# Reshaping a Minibinder's Interface with Lysozyme

The surface considered here belongs to a lysozyme from Vibrionaceae and takes in its N-terminal helix, a neighboring helix and its C-terminal stretch.

Target sequence: MKYNRLIGTVLFGAVAITGTLEGQRNQAYQDPGGVWTVCFGETAGVRQDMSYSDQQCAMMLASSLNYHNEPLENLHYQLPPNVHIAALDFSYNLGTNALRRSTLYRKLKQRDIEGACQEFNRWVYLNGKDCRVAQNRCRGIVTRREIETQLCLGQISVRDALMKLGHTPSDAEVMYDL

Starting binder, 68 residues: MEFEDDDDEEAERRATGAEFYEQVFGIDDDDEEELEKYADAFDRFMELLEEDEEAGLEIIARLFLAIR

The predicted pose of the binder on its target:
């Protein structure tokens, strides 16, 4: 398989952003619907008592993001990396069908990047409830859409987003093991 | 169409590596020595993704674990 330099950037950035936003649980657990789940929300083939290392969880996330990238691969042009990472996080969080149906995706197909970036903030409902209303206890979705928006518009970097989420990435160690 | 030579390729590589690190880590690096290190690391990462997807994904996983 061949990758261009922009694909590698997108995949790493998406792993960093989505991995931080999803949280990680290395041992299988049941979600509220009874579905066996592990790592960053993976469910395919997950059974009770399955457990994965941090490395295995991160690799599973990278593979799952490649699956969720399919609608974006079908664009007739290459997205700027920051736009691509934001849209991929959206696809992971809400599903590829939600992305395909969105005005966001339609604007991406029309090459209206800035217009597409403005569409994330419309997606603030969970199970019919407006997550902007404190009583609905899903404010994290609003925060996620805002991070996607700021990243898409180039207002923040991946590092800025991670710092906003409470992390302080180490710059030096990344350089020495490539 | 213009022919690209080795100097043009290296300049593009350095710019791509610097852009990668700036966008991902927020590093603004005007130091030419550090810029070259970023470019070399990025090229190695891209080569691994192309040659061995599992090895490339493993590098991505290591980078993620280092920054979280």
């Amino acid at each position: 398989m061949k990758y261009n330099r922009l694909i590698g950037t997108v995949l790493f950035g998406a792993v960093a952003i989505t991995g931080t936003l999803e949280g990680q649980r290395n041992q299988a657990y049941q979600d509220p619907g009874g579905v066996w789940t592990v790592c960053f929300g993976e469910t395919a083939g997950v059974r009770q008592d399955m457990s994965y290392s941090d490395q295995q969880c991160a690799m599973m996330l990278a593979s799952s993001l490649n699956y969720h990238n399919e609608p974006l691969e079908n664009l007739h042009y290459q997205l700027p990396p920051n736009v691509h990472i934001a849209a991929l996080d959206f696809s992971y969080n809400l599903g590829t069908n939600a992305l395909r149906r969105s005005t966001l995706y339609r604007k991406l197909k029309q090459r209206d990047i800035e217009g597409a970036c403005q569409e994330f903030n419309r997606w603030v409902y969970l199970n019919g409830k407006d997550c902007r209303v404190a009583q609905n206890r899903c404010r994290g979705i609003v925060t996620r859409r805002e991070i996607e928006t700021q990243l898409c518009l180039g207002q923040i970097s991946v590092r800025d987003a991670l710092m906003k989420l409470g992390h302080t990435p180490s710059d030096a160690e990344v350089m020495y093991d490539l | 169409m213009e022919f690209e030579d080795d100097d043009d390729e290296e300049a593009e590589r350095r710019a791509t590596g610097a852009e990668f690190y700036e966008q991902v880590f927020g590093i603004d690096d005007d130091d030419e020595e550090e810029l070259e290190k970023y470019a070399d690391a990025f090229d190695r990462f891209m080569e691994l993704l192309e040659e061995d997807e599992e090895a490339g994904l493993e590098i991505i996983a290591r980078l993620f674990l280092a920054i979280r």

Each candidate was made by substituting binder residues in the best design so far. All structures and outcomes were computed, and nothing was measured in a laboratory.

## Candidate 1

Phe25→Val in helix 1 and Glu53→Asp in helix 3 were predicted to yield a looser binder. Neither this candidate nor the starting design could be placed reliably on the target, so contacts offered no explanation. The starting design was retained.

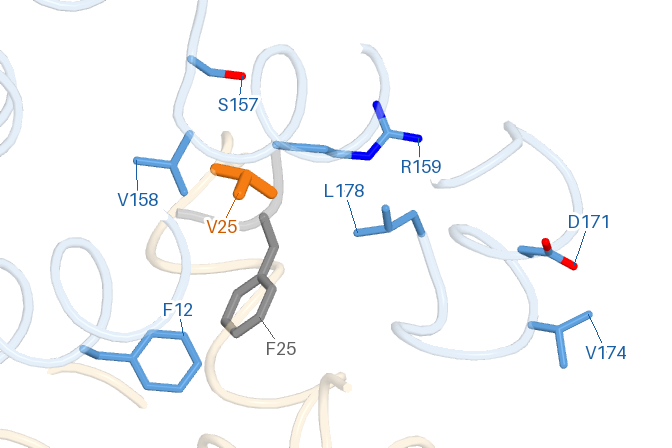
Phe25→Val with target Phe12 and Val174, showing the old side chain in gray, the new in orange and target residues in blue. In every panel, a dashed line is a polar contact in that particular model; the description keeps to bonds found in a majority of the models.

## Candidate 2

With Glu34→Asp and Leu48→Ile, predicted binding was much stronger, and both helix 2 substitutions were kept. The binder now had a well-defined position, although Asp34 only grazed target Tyr176 and Ile48 made no consistent contact with the target. The benefit may have been indirect, and neither substitution could be credited alone.

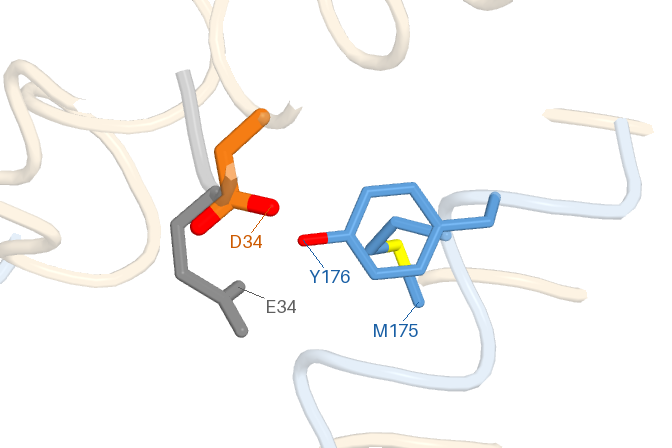
Glu34→Asp with target Met175 and Tyr176.

## Candidate 3

Predicted affinity was severely compromised by Leu49→Glu, Ile60→Pro and Leu63→Lys. In helix 3, Ile60 had packed against target Leu11, Phe12 and Val15, and Leu63 against target Phe12, Met175 and Leu178. No reliable placement remained, probably because two charges and a helix-breaking proline had replaced hydrophobic side chains.

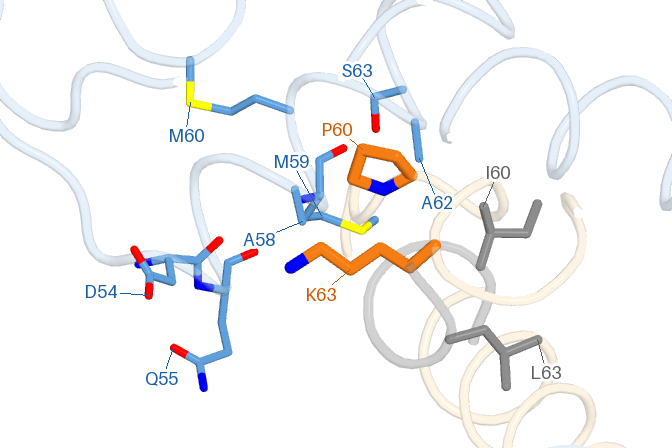
Ile60→Pro and Leu63→Lys, overlaid on the earlier pose, with target Ala58, Met59 and Ala62.

## Candidate 4

Carrying Gln23→Glu, Tyr38→Val and Phe42→Leu, the modelled complex appeared far less stable. Gln23 in helix 1 had shared a backbone hydrogen bond with target Val158. In helix 2, Tyr38 had rested on target Tyr176, and Phe42 had brushed target Arg5 and Thr9. Removing two aromatic rings may have contributed to the loss of a defined pose.

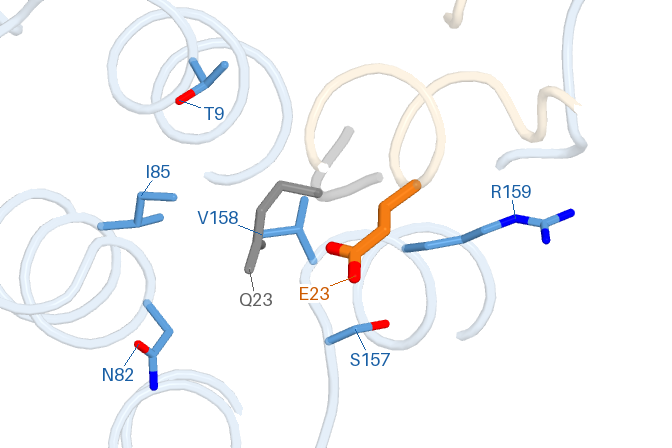
Gln23→Glu with target Thr9, Ser157 and Val158.

## Candidate 5

After Tyr21→Arg, Phe42→Leu and Phe64→Tyr, the interface was predicted to be much less stable. Tyr21 in helix 1 had packed against target Met175 and hydrogen-bonded to its backbone, whereas arginine found no lasting partner. Leu42 met target Gly8, while Tyr64 in helix 3 kept target Val15, Ala16 and Phe40 but lost Gly19. Either the missing ring at 21 or the added hydroxyl in a nonpolar site could have been costly.

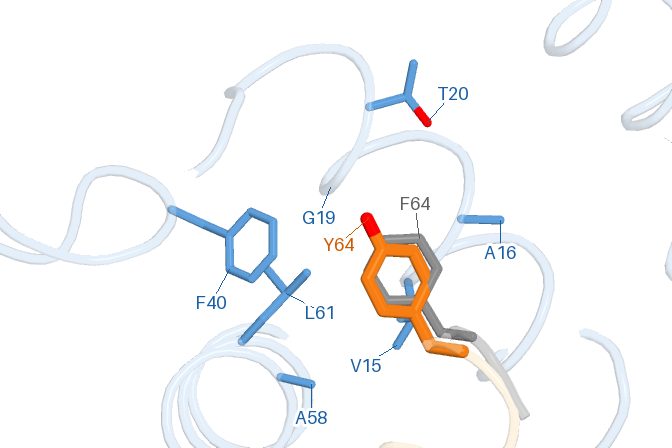
Phe64→Tyr with target Val15, Ala16, Gly19 and Phe40.

## Candidate 6

Ile60→Pro, placed alone in the best design so far, shifted predicted binding very unfavorably. Packing against target Leu11, Phe12 and Val15 gave way to an uncertain placement. Proline lacks the amide hydrogen needed within a helix, so it probably distorted helix 3 as well as removing a hydrophobic anchor.

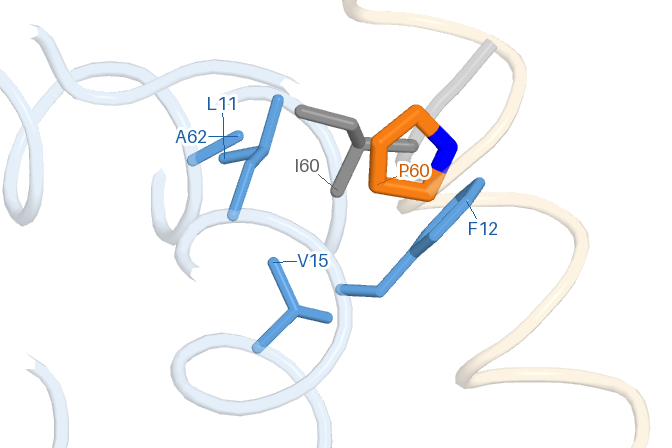
Ile60→Pro with target Leu11, Phe12 and Val15.

## Candidate 7

Gln23→Glu and Tyr38→Ser were predicted to yield a looser binder. Glu23 hydrogen-bonded to target Ser157 and the Val158 backbone, but the small Ser38 hardly reached target Tyr176. Binder Ile67 also lost its backbone hydrogen bond to target Ser170. The losses apparently outweighed the new polar contacts.

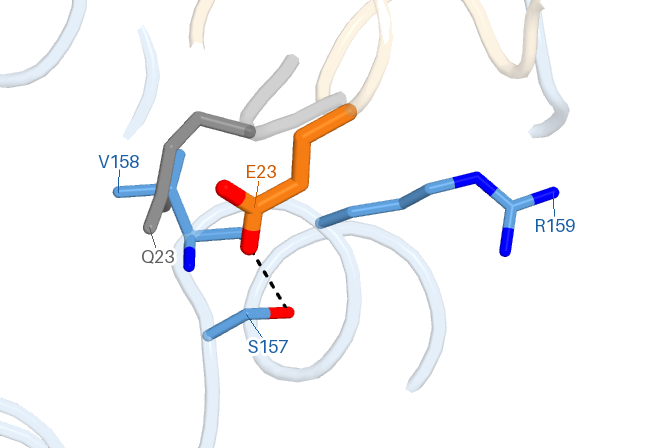
Gln23→Glu, with the old binder overlaid on the new pose, beside target Ser157, Val158 and Arg159.

## Candidate 8

In the Val24→Phe variant, predicted binding was stronger, and the substitution was carried forward. From helix 1, valine had reached only target Phe12, whereas phenylalanine also reached Thr9, Gly13 and Val158. The larger ring plausibly filled space beside the target's glycine, which has no side chain.

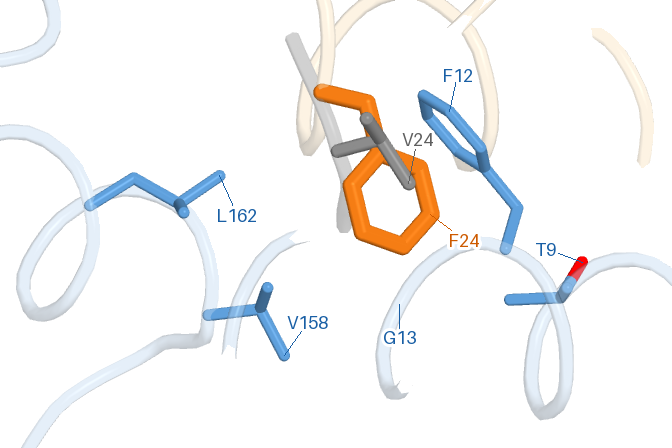
Val24→Phe with target Thr9, Phe12, Gly13 and Val158.

## Candidate 9

Predicted affinity fell sharply with Leu35→Val, Phe42→Val and Phe64→Tyr, and the binder lost its defined position. Of the original residues, only Phe64 had made substantial contact, with target Val15, Ala16, Gly19 and Phe40. A hydroxyl may have suited that patch poorly, and two β-branched valines may have weakened helix 2.

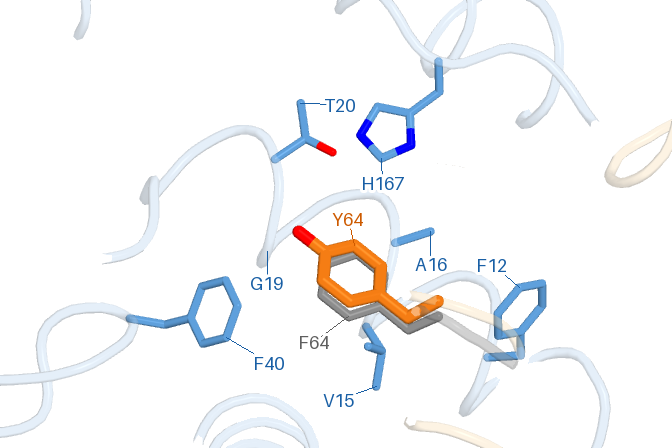
Phe64→Tyr with target Val15, Gly19 and Phe40.

## Candidate 10

Carrying Gly56→Arg in helix 3, the modelled complex appeared far less stable. Arginine reached target Leu11, where glycine had made no regular contact, but binder Gln23, Phe24 and Phe45 lost packing against target Val158, Thr9 and Gly8, respectively. In this sequence, accommodating the long side chain seemed to disturb the fit elsewhere.

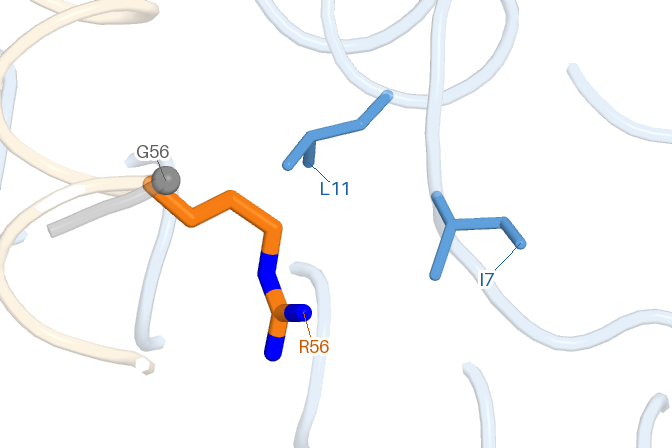
Gly56→Arg with target Ile7 and Leu11.

## Candidate 11

After Gln23→Lys, Phe24→Ile and Phe25→Arg, the predicted interface was much less stable. Both phenylalanines had packed against target Phe12, and Gln23 against target Val158. No dependable pose survived, plausibly because helix 1 had lost two rings and gained two positive charges beside a hydrophobic surface.

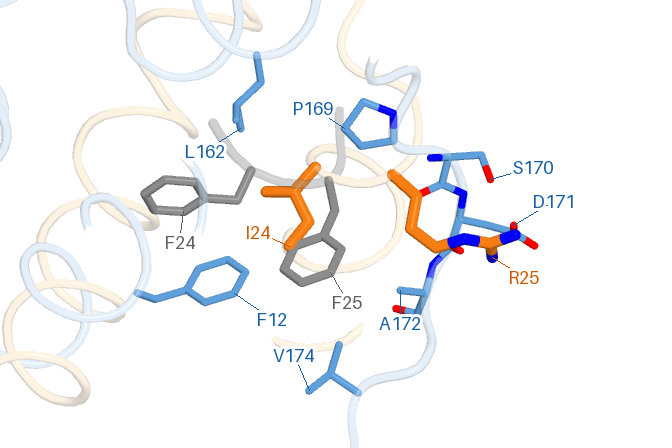
Phe24→Ile and Phe25→Arg, overlaid on the earlier pose, with target Phe12, Leu162 and Val174.

## Candidate 12

Phe20→His, Arg44→Trp and Arg62→Tyr shifted predicted binding very unfavorably. Phe20 had covered target Thr9 and Phe12, Arg44 had grazed target Tyr176, and Arg62 had hydrogen-bonded to the backbone of target Asp177. The more polar histidine may have packed poorly, but with all three helices altered and the placement uncertain, the cause was unresolved.

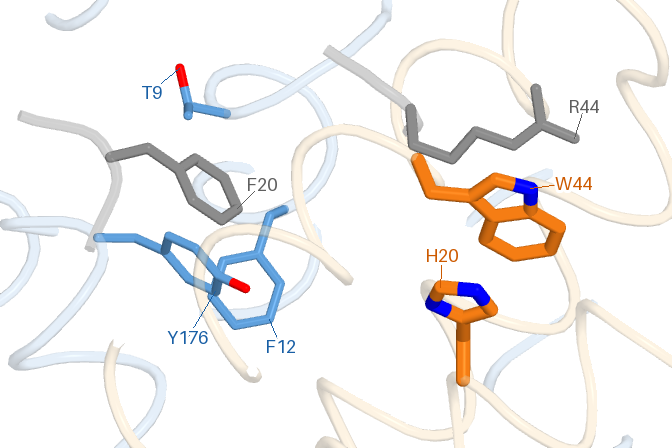
Arg44→Trp and Phe20→His with target Thr9, Phe12 and Tyr176.

## Candidate 13

Tyr38→Ser alone was predicted to yield a far looser binder. Local contacts did not explain this: Tyr38 had no persistent target contact at this stage, and serine merely brushed target Tyr176. Elsewhere, binder Gln23, Phe24 and Leu57 lost packing, suggesting that the ring had helped position the helices.

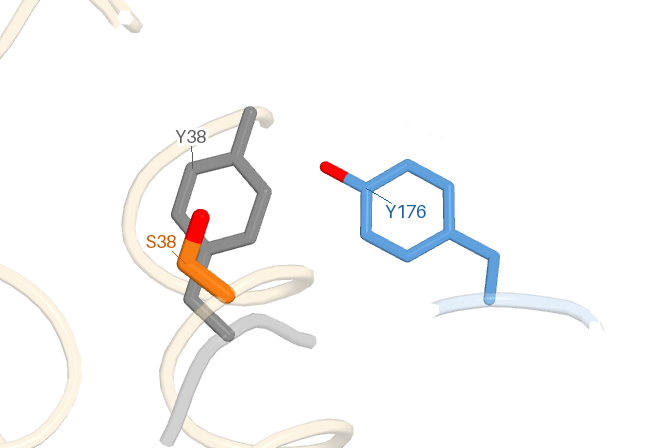
Tyr38→Ser with target Tyr176.

## Candidate 14

With Thr16→Leu, Gln23→Glu and Gly56→Arg, predicted binding was stronger, and all three were kept. Position 16 in helix 1 exchanged target Leu6 for Arg5, whose long aliphatic stem can accommodate leucine. Glu23 retained packing on target Val158, added Ser157, and hydrogen-bonded to the backbones of Val158 and Arg159. Arg56 had no regular target contact.

No single substitution could be credited. Glu23 had appeared in poorer candidates and Arg56 had been damaging alone, so their effects probably depended on the surrounding sequence.

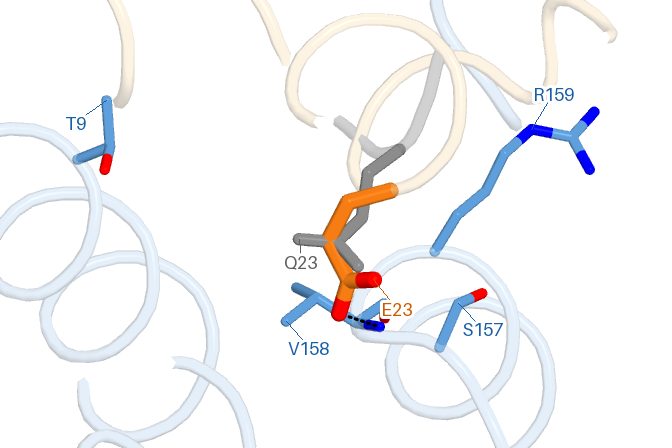
Gln23→Glu with target Ser157, Val158 and Arg159.

## Candidate 15

Predicted affinity was severely compromised by Ala61→Asn and Leu63→Val in helix 3. Ala61 had fitted against target Ala58 and Met59, and Leu63 against target Phe12, Met175 and Leu178. The pose became unreliable, perhaps because polar asparagine crowded one site while the shorter valine underfilled the other.

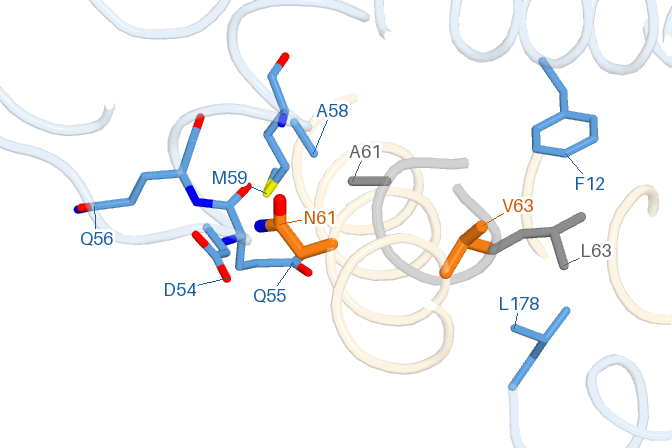
Leu63→Val and Ala61→Asn, overlaid on the earlier pose, with target Phe12, Ala58, Met59 and Leu178.

## Candidate 16

Carrying Glu12→Met, Lys37→Met and Ile67→Val, the modelled complex appeared far less stable, and the binder shifted. Binder position 12 had no consistent target contact before or after. In helix 2, neutral Met37 lost lysine's salt bridge to target Glu173, while in helix 3, Val67 kept target Phe12 but lost Ser170. Both losses plausibly loosened the hold on the target's C-terminal stretch.

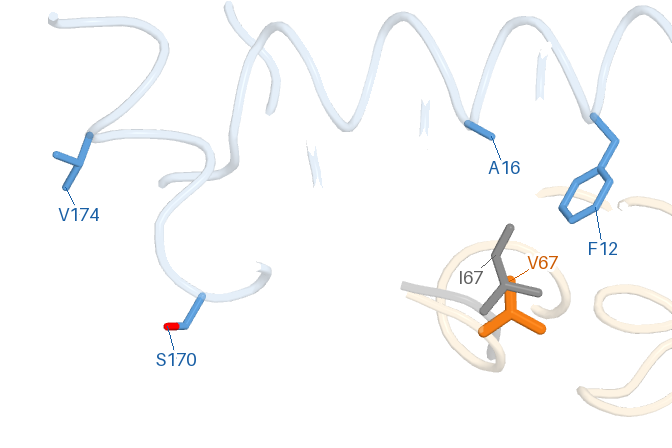
Ile67→Val with target Phe12 and Ser170.

## Candidate 17

After Ile59→Glu in helix 3, the predicted interface was much less stable. Isoleucine had packed against target Leu178, which glutamate scarcely reached, and several helix 1 contacts also disappeared. A carboxylate was probably a poor partner for that nonpolar side chain.

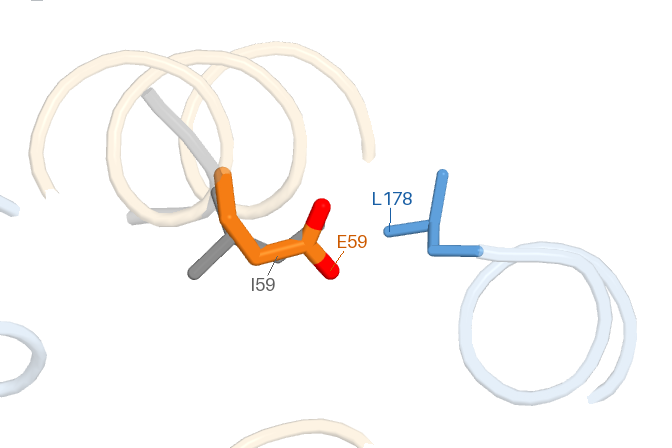
Ile59→Glu with target Leu178.

## The resulting design

Candidate 14 was best overall, with far better predicted binding than the starting design. It carried Thr16→Leu, Gln23→Glu, Val24→Phe, Glu34→Asp, Leu48→Ile and Gly56→Arg.

Final sequence: MEFEDDDDEEAERRALGAEFYEEFFGIDDDDEEDLEKYADAFDRFMEILEEDEEARLEIIARLFLAIR

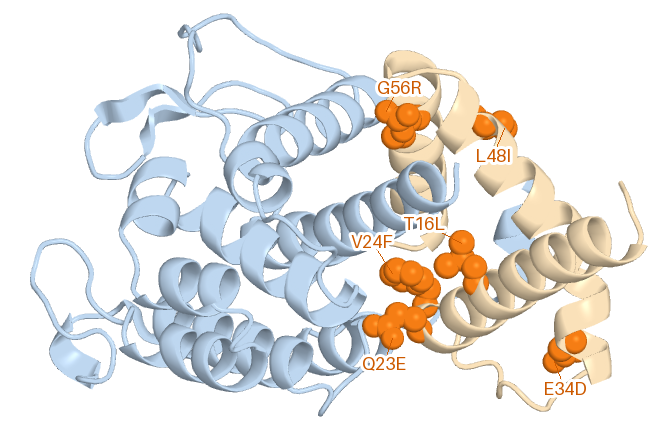
The final complex, with the target pale blue, the binder pale orange and side chains differing from the start as orange spheres.

## What this target wants

The predictions favored hydrophobic packing around target Phe12 and Met175, supplied by aromatic rings at binder positions 20, 21, 24 and 25 and by binder Ile60, Leu63 and Ile67. Alongside, binder Ile59 covered target Leu178, and binder Phe64 met target Val15 and Phe40. Single substitutions most directly supported binder Phe24, Tyr38, Ile59 and Ile60.

At the rim, the favored design paired binder Glu23 with the target's backbone at Val158 and Arg159, and binder Lys37 with target Glu173. Binder Asp34 and Ile48 were favored as a pair despite making little contact.

The predictions disfavored proline at binder position 60, glutamate at 59 and serine at 38, along with combinations that shrank the hydrophobic contact residues or made them more polar.